# Minibinder mutations against a D-alanyl carrier protein

The target was D-alanine--poly(phosphoribitol) ligase subunit 2 from Chloroflexota, and the binder was a helical miniprotein of 77 residues. All structures and binding effects described here came from calculation, with nothing measured.

Target sequence: MSDWNATRDTIRDFLLTKLIRNPRLKLGDTDPLITGGLIDSFSLVEVQLFIEEKYGFRPADIDMTVETMDTLKQMVDYVEANRPQ

Starting binder: SLTLAERRFYYYYRFIRGAYERGELDPVLTEEQAESFIRYLEDVRREYGDDPEIVEKAEELIRILEEWLRERRRARQ

Predicted structure:
């Protein structure tokens, strides 16, 4: 749990600077990213790559969907559940 | 052993190829994205011209995206 906020901040900064390209945007943990039009589902490839490079595990292709990755919280929960111990 | 650029290409290849196999390109692509991605694939083919696996896969994706674009443009007429 103590690392959840650090991971959230890391992924939020990635989303804002590399995908949304608006670092001033106030992005809440449960704001809809794809269904809210901030990123598209094609951008999930970049999320997948970032997670692998940053956290050292390859996210499964089947997990990279709108249903599972539409919010910052979903991405962070996924990383924390799957990162190497 | 793969560089970041090579890994990115293979991730995109699996994403597009998988969506194509499932008949699900329409919900994941706009025409603008397909056009932009074709340009990216042309750059990949040029930059990695000595790697026949990458060239073959880039050409496959270009064919998939070009056919998809033709079908969407025809459907709008």
């Amino acid at each position: 749990m103590s690392d959840w906020n650090a991971t959230r901040d890391t992924i939020r900064d990635f989303l804002l600077t590399k995908l949304i390209r608006n670092p001033r945007l106030k992005l809440g943990d449960t704001d809809p990213l794809i269904t809210g039009g901030l990123i598209d589902s094609f951008s999930l490839v970049e999320v997948q790559l970032f997670i692998e490079e940053k956290y050292g595990f390859r996210p499964a292709d089947i997990d990279m969907t709108v249903e599972t990755m539409d919010t910052l919280k979903q991405m962070v929960d996924y990383v924390e559940a799957n990162r190497p111990q | 052993s793969l560089t970041l650029a090579e890994r990115r290409f293979y991730y995109y290849y699996r994403f597009i190829r998988g969506a194509y196999e499932r008949g699900e390109l329409d919900p994941v692509l706009t025409e603008e994205q397909a056009e932009s991605f074709i340009r990216y694939l042309e750059d990949v083919r040029r930059e990695y011209g000595d790697d026949p696996e990458i060239v073959e896969k880039a050409e496959e994706l270009i064919r998939i995206l070009e056919e998809w674009l033709r079908e969407r443009r025809r459907a709008r007429q």

The target's site was mostly helical. It combined nonpolar Phe42, Leu44, Val45, Leu49, Ile62 and Met64 with polar Ser41 and Gln48, acidic Asp40, Glu46, Glu52 and Asp61, and basic Arg58. The starting binder lay across it mainly through helix 1, helped by the following loop and helix 2.

## Gly18Arg

The Gly18Arg variant was built from the starting binder and was predicted to bind more strongly. The glycine, in helix 1, had made no steady contact, and the arginine just grazed target Ile62. So light a touch explained little, though arginine suits a helix better than glycine and may have complemented the acidic surface. This design became the running best.

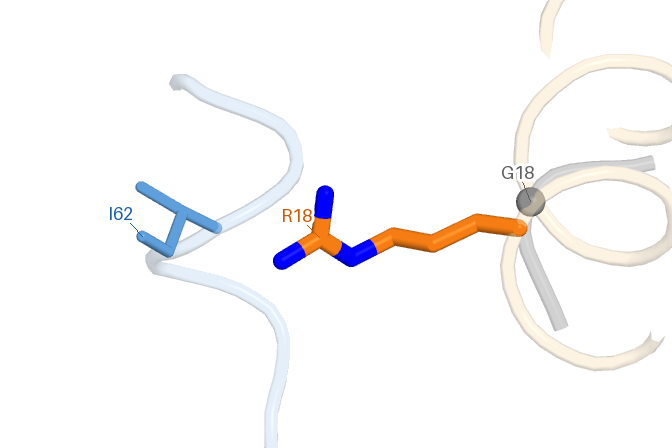
Gly18Arg beside target Ile62, with the old side chain gray, the new one orange and target residues blue, as in all close-ups. The close-ups each come from a single predicted structure, whose polar contacts are dashed; the text counts only contacts that most of the models share.

## Leu4Lys, Arg8Ala and Arg14Glu

With Leu4Lys, Arg8Ala and Arg14Glu, the binder lost much of its predicted affinity and could not be placed reliably. All three lay in helix 1. Leu4 had rested against target Glu53, Arg8 had formed a salt bridge with target Glu46 while covering Leu49, and Arg14 had paired with target Asp61 despite the nearby Arg58. Removing both arginines plausibly spoiled the charge match, but no single mutation could be blamed.

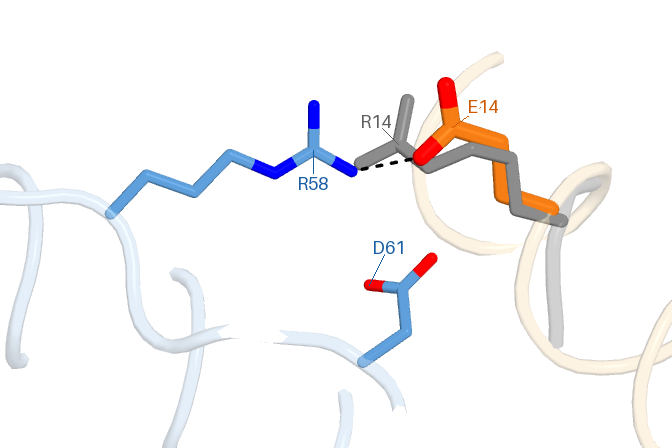
Arg14Glu with target Arg58 and Asp61.

## Tyr12Ala, Phe15Tyr and Val28His

Tyr12Ala, Phe15Tyr and Val28His came next, and computed affinity worsened. In helix 1, Tyr12 had covered target Phe42 and Val45 and hydrogen-bonded to Glu46, whereas alanine only brushed Val45. Tyr15 gained a hydrogen bond to the target's Ser41 backbone and exchanged Val45 for Ser41 and Leu44. Loop residue 28 shifted its faint contact from target Ser41 and Phe42 to Thr35. Uncovering the nonpolar patch may have outweighed the new bond.

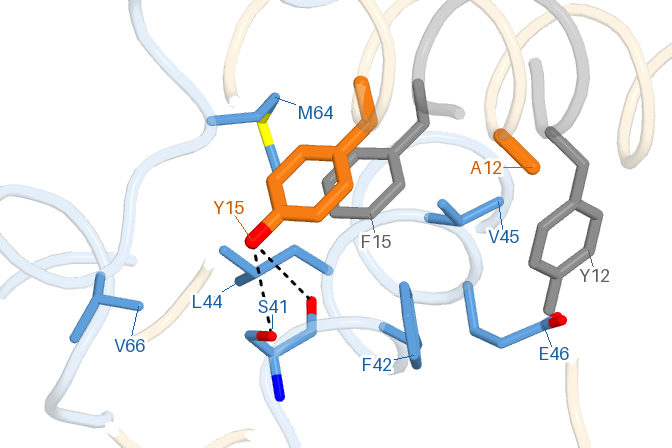
Phe15Tyr and Tyr12Ala with target Ser41, Phe42, Leu44, Val45, Glu46, Met64 and Val66.

## Ile16Val

Ile16Val was expected to leave the complex about as strong as before. Both side chains reached target Phe42 from helix 1, so isoleucine's extra carbon appeared dispensable. The running best kept isoleucine.

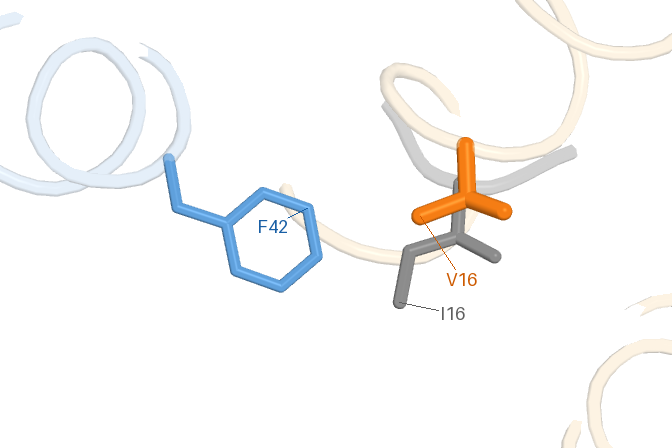
Ile16Val beside target Phe42.

## Leu4Phe

In the model, Leu4Phe rendered the binder less sticky toward the target. Near the start of helix 1, the ring retained leucine's contact with target Glu53 and added Leu49, but binder Tyr11 no longer lay against target Glu52. The extra bulk may have disturbed how the helix sat.

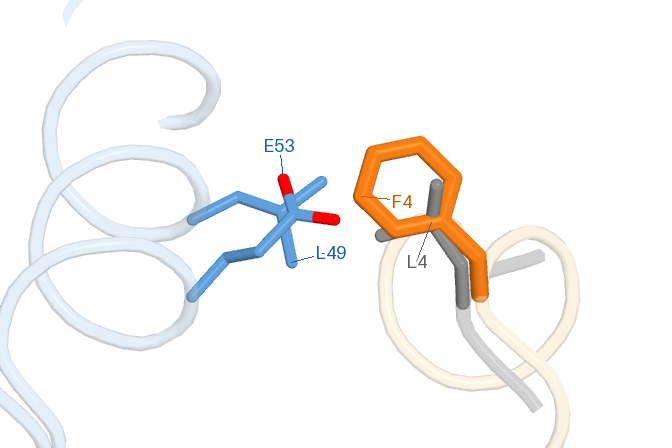
Leu4Phe with target Leu49 and Glu53.

## Leu4Ile, Arg7Lys and Pro27Val

On this prediction, Leu4Ile, Arg7Lys and Pro27Val together made binding stronger. In helix 1, Ile4 reached target Leu49 as well as Glu53. Lys7 preserved arginine's salt bridges to target Glu52 and Glu53 and also nestled against Glu52. In the loop, proline had grazed target Ser41, while valine made no steady contact. A closer fit at the start of helix 1 or a freer loop could have helped, and all three mutations entered the running best.

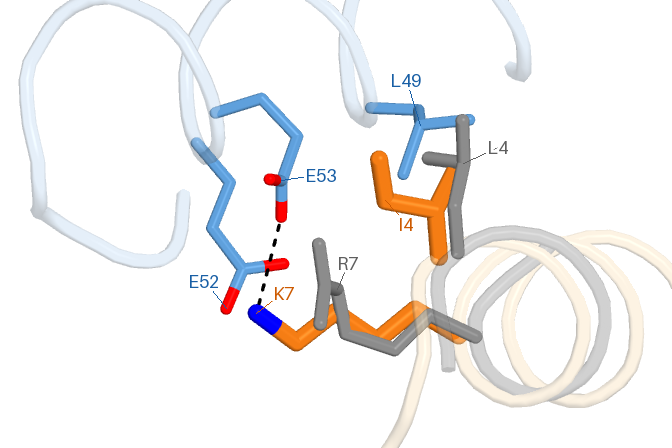
Arg7Lys and Leu4Ile with target Leu49, Glu52 and Glu53.

## Glu24Lys and Leu29Glu

The Glu24Lys and Leu29Glu variant, built from the running best, was the stronger binder in the model. Both positions lay in the loop. Residue 24 had no steady contact before or after, and residue 29 gave up its hold on target Phe42.

The gain seemed indirect. Binder Val27 and Val28 now met target Phe42, and binder Tyr11 gained a hydrogen bond to target Arg58. These apparently outweighed the loss of Ile4's contacts and Lys7's close fit against target Glu52. Both mutations were carried forward.

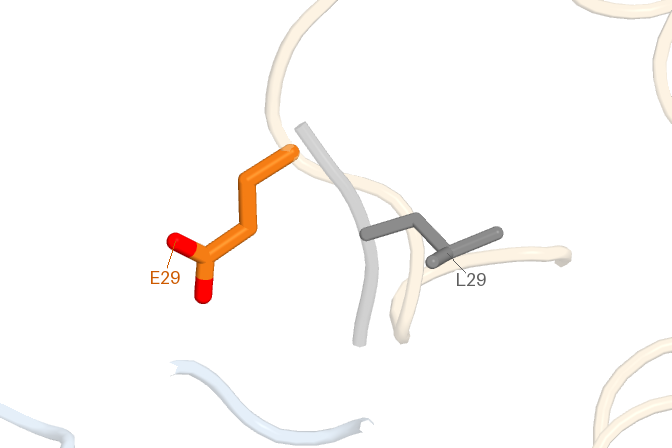
Leu29Glu, with the old binder laid onto the new pose and no target residue near enough to draw.

## Lys7Asn, Arg18Phe and Phe37Tyr

The variant carrying Lys7Asn, Arg18Phe and Phe37Tyr lost predicted affinity sharply, leaving no trustworthy pose. Lys7 had bridged to target Glu52 and touched Leu49, Arg18 had by now settled against target Asp61 and Ile62, and Phe37 in helix 2 had met target Phe42. Losing two positive charges opposite an acidic surface was a plausible but unisolated cause.

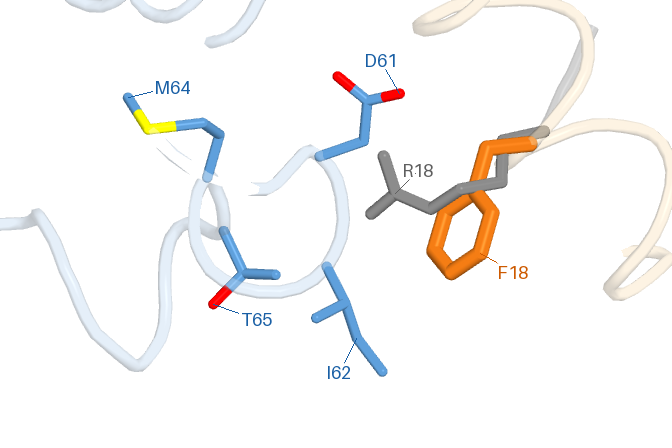
Arg18Phe with target Asp61, Ile62, Met64 and Thr65.

## Tyr11His, Phe15Tyr and Phe37Ala

For Tyr11His, Phe15Tyr and Phe37Ala, modelled affinity worsened. His11 in helix 1 kept tyrosine's contacts with target Gln48, Leu49, Glu52 and Arg58, but hydrogen-bonded to Gln48 in place of Arg58. Tyr15 again bonded to the target's Ser41 backbone and reached Leu44. Ala37 scarcely reached target Phe42, and binder Tyr12 lost that ring too. Binder Lys7 left target Leu49 and Glu52 for Glu53. Thinner cover over target Phe42 may have cost more than the polar contacts returned.

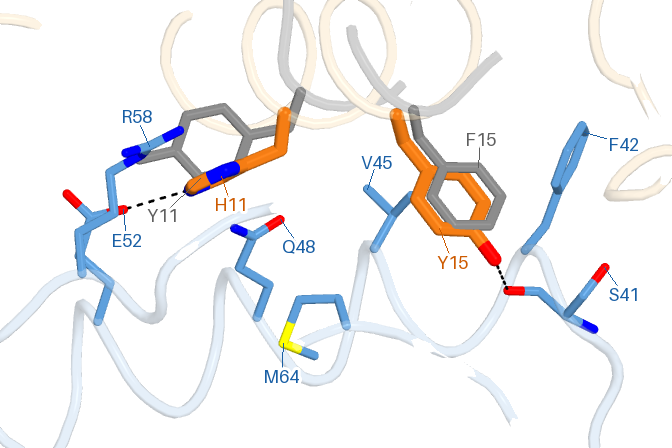
Tyr11His and Phe15Tyr with target Ser41, Phe42, Val45, Gln48, Glu52, Arg58 and Met64.

## Phe37Tyr

Phe37Tyr on its own was expected to weaken the complex. The ring still met target Phe42, but binder Lys7 lost target Leu49 and binder Tyr11 lost its bond to target Arg58. The added hydroxyl perhaps fitted poorly in this nonpolar cluster and shifted the binder. This loss was smaller than with Lys7Asn and Arg18Phe included, suggesting that at least one of those had also hurt.

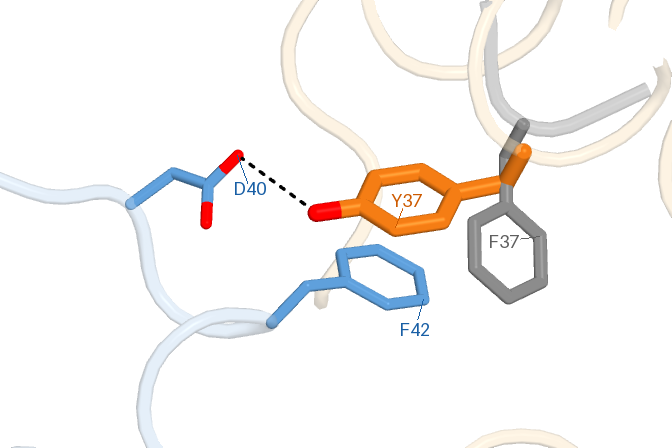
Phe37Tyr with target Asp40 and Phe42.

## Phe15His and Glu56Arg

Phe15His with Glu56Arg made the modelled binder far less sticky. His15 stayed against target Phe42 and Val45, but swapped phenylalanine's close fit against Ser41 for a hydrogen bond to its backbone. Residue 56, in helix 3, had no steady contact in either form. A polar ring on a greasy patch was the likelier problem, although an indirect effect of Arg56 remained possible.

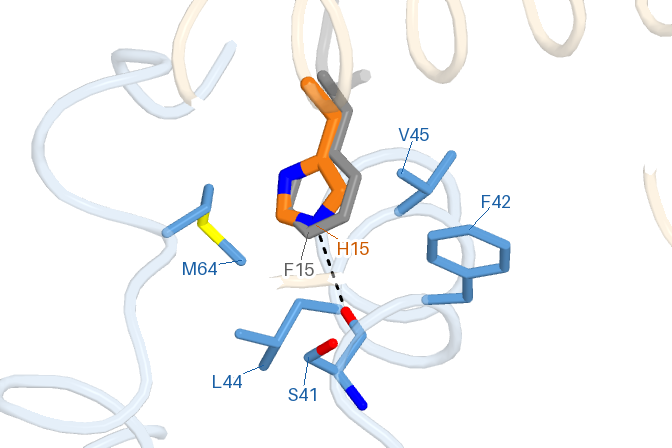
Phe15His with target Ser41, Phe42, Leu44, Val45 and Met64.

## Ile16Met and Gln33Tyr

By this calculation, Ile16Met and Gln33Tyr made binding much weaker. Met16 still touched target Phe42. In helix 2, Tyr33 kept glutamine's hydrogen bond to target Asp40 but leaned on Asp40 instead of Phe42, and binder Tyr11 lost its bond to target Arg58. Either larger or longer side chain might have crowded the pocket holding target Phe42.

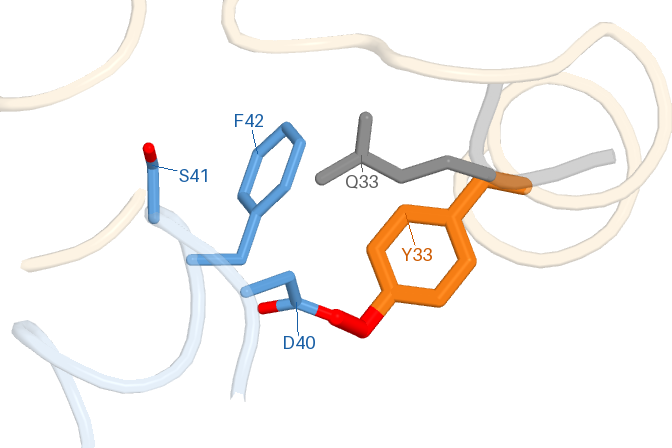
Gln33Tyr with target Asp40, Ser41 and Phe42.

## Arg8His and Arg18Tyr

Built from the running best, the Arg8His and Arg18Tyr variant was predicted to be much the weaker binder. His8 still touched target Leu49, but its link to Glu46 became a hydrogen bond rather than a salt bridge. Tyr18 kept target Asp61 and Ile62. Binder Phe15, Val27 and Gln33 lost contacts along target Asp40 to Phe42, though binder Glu29 gained a bond to the target's Ser41 backbone. The mutated positions kept their partners, which suggested that charge mattered.

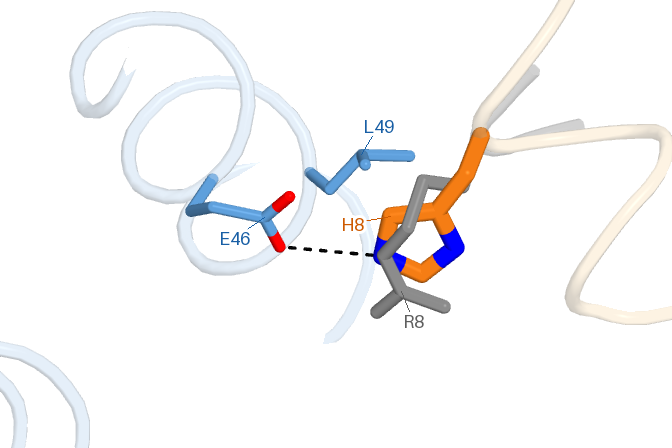
Arg8His with target Glu46 and Leu49.

## Arg8Ser, Arg14Leu and Ile16Met

With Arg8Ser, Arg14Leu and Ile16Met, the binder lost a great deal of computed affinity, and its placement became uncertain. Serine and leucine could not replace the salt bridges to target Glu46 and Asp61, and whether Met16 still met target Phe42 was unclear. This was the second design to lose both arginines and, with them, a reliable pose.

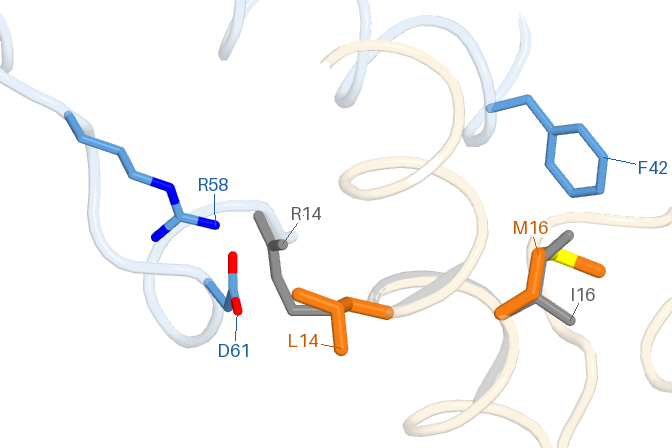
Arg14Leu and Ile16Met with target Phe42, Arg58 and Asp61, the variant laid onto the earlier design's pose.

## Val27Ala

Val27Ala followed, and predicted affinity worsened greatly. Val27 had lain against target Phe42 and made a backbone hydrogen bond to Ser41, while alanine held neither. Binder Val28 took over the bond and binder Glu29 moved onto target Phe42, but binder Val28 and Gln33 left that ring. Valine's branched side chain had apparently kept the loop in register.

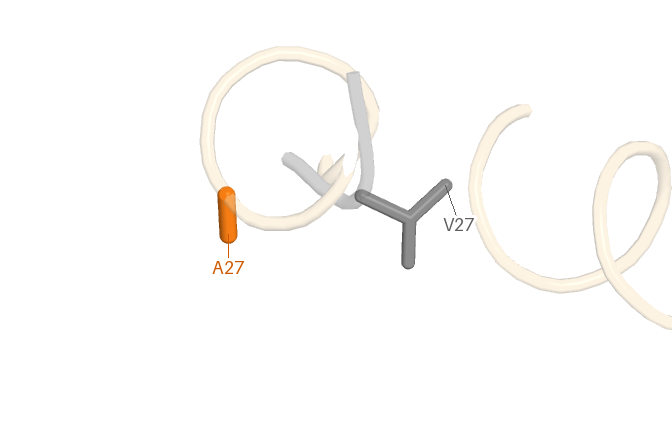
Val27Ala, with the old binder laid onto the new pose and no target residue near enough to draw.

## Arg8Val

Arg8Val was expected to weaken the complex severely. Valine kept the contact with target Leu49 but lost the salt bridge to Glu46, and no other contact changed. This pointed to the charge pair as the main value of Arg8, consistent with the alanine, histidine and serine variants, although valine's poor fit to helices may have added to the loss.

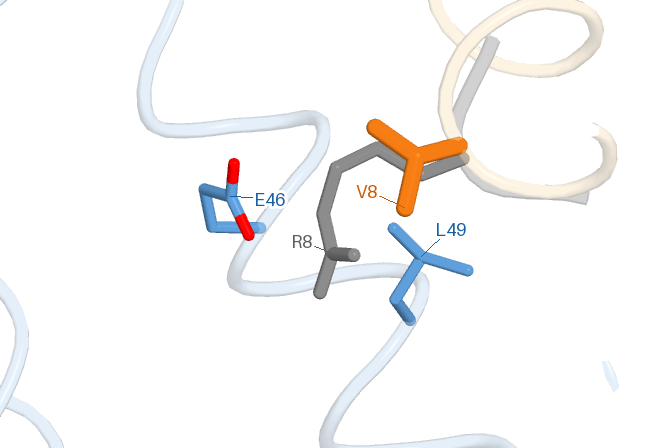
Arg8Val with target Glu46 and Leu49.

## Arg18Trp

Arg18Trp left the binder less sticky in the prediction. Tryptophan kept target Ile62 and reached Thr65, but let go of Asp61. A flexible, positive side chain seemed to suit this acidic edge better than a ring, in keeping with the phenylalanine and tyrosine variants.

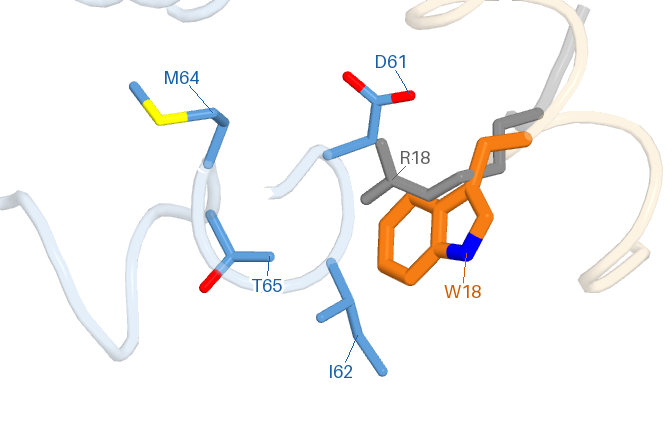
Arg18Trp with target Asp61, Ile62, Met64 and Thr65.

## The final design and what the target wants

The best design overall carried Leu4Ile, Arg7Lys, Gly18Arg, Glu24Lys, Pro27Val and Leu29Glu. It was predicted to bind far more strongly than the start, with a confidently modelled interface.

Final binder: SLTIAEKRFYYYYRFIRRAYERGKLDVVETEEQAESFIRYLEDVRREYGDDPEIVEKAEELIRILEEWLRERRRARQ

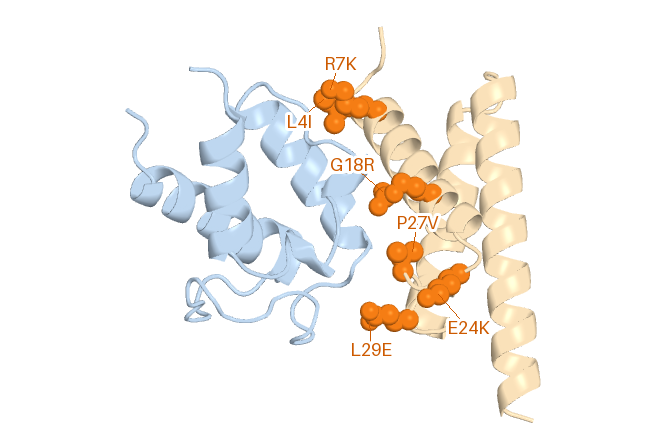
The final complex, with the target pale blue, the binder pale orange and side chains that differ from the start as orange spheres.

The predictions favored a nonpolar enclosure for target Phe42, formed by binder Tyr12, Phe15, Ile16, Val27, Val28 and Phe37, with Gln33 at its edge bonding to target Asp40. Position 27 preferred valine to alanine, position 37 preferred phenylalanine to tyrosine, and position 16 accepted valine as well as isoleucine.

Around that core, they favored positive side chains on helix 1: Arg8 facing target Glu46, Lys7 facing Glu52, Arg14 facing Asp61, and Arg18 beside Asp61 and Ile62. Single mutations supported Arg8 and Arg18, while the evidence for Lys7 and Arg14 came only from combinations. Binder Tyr11 and Tyr12 supplied both ring surface and hydrogen bonds, the first to target Glu52 and Arg58 and the second to target Glu46.

The predictions argued against removing those charges, shrinking the loop's Val27, or putting bulky rings at binder positions 4 and 18. More polar rings at position 15 were tried only in combination, but their added hydrogen bond never came with better predicted binding.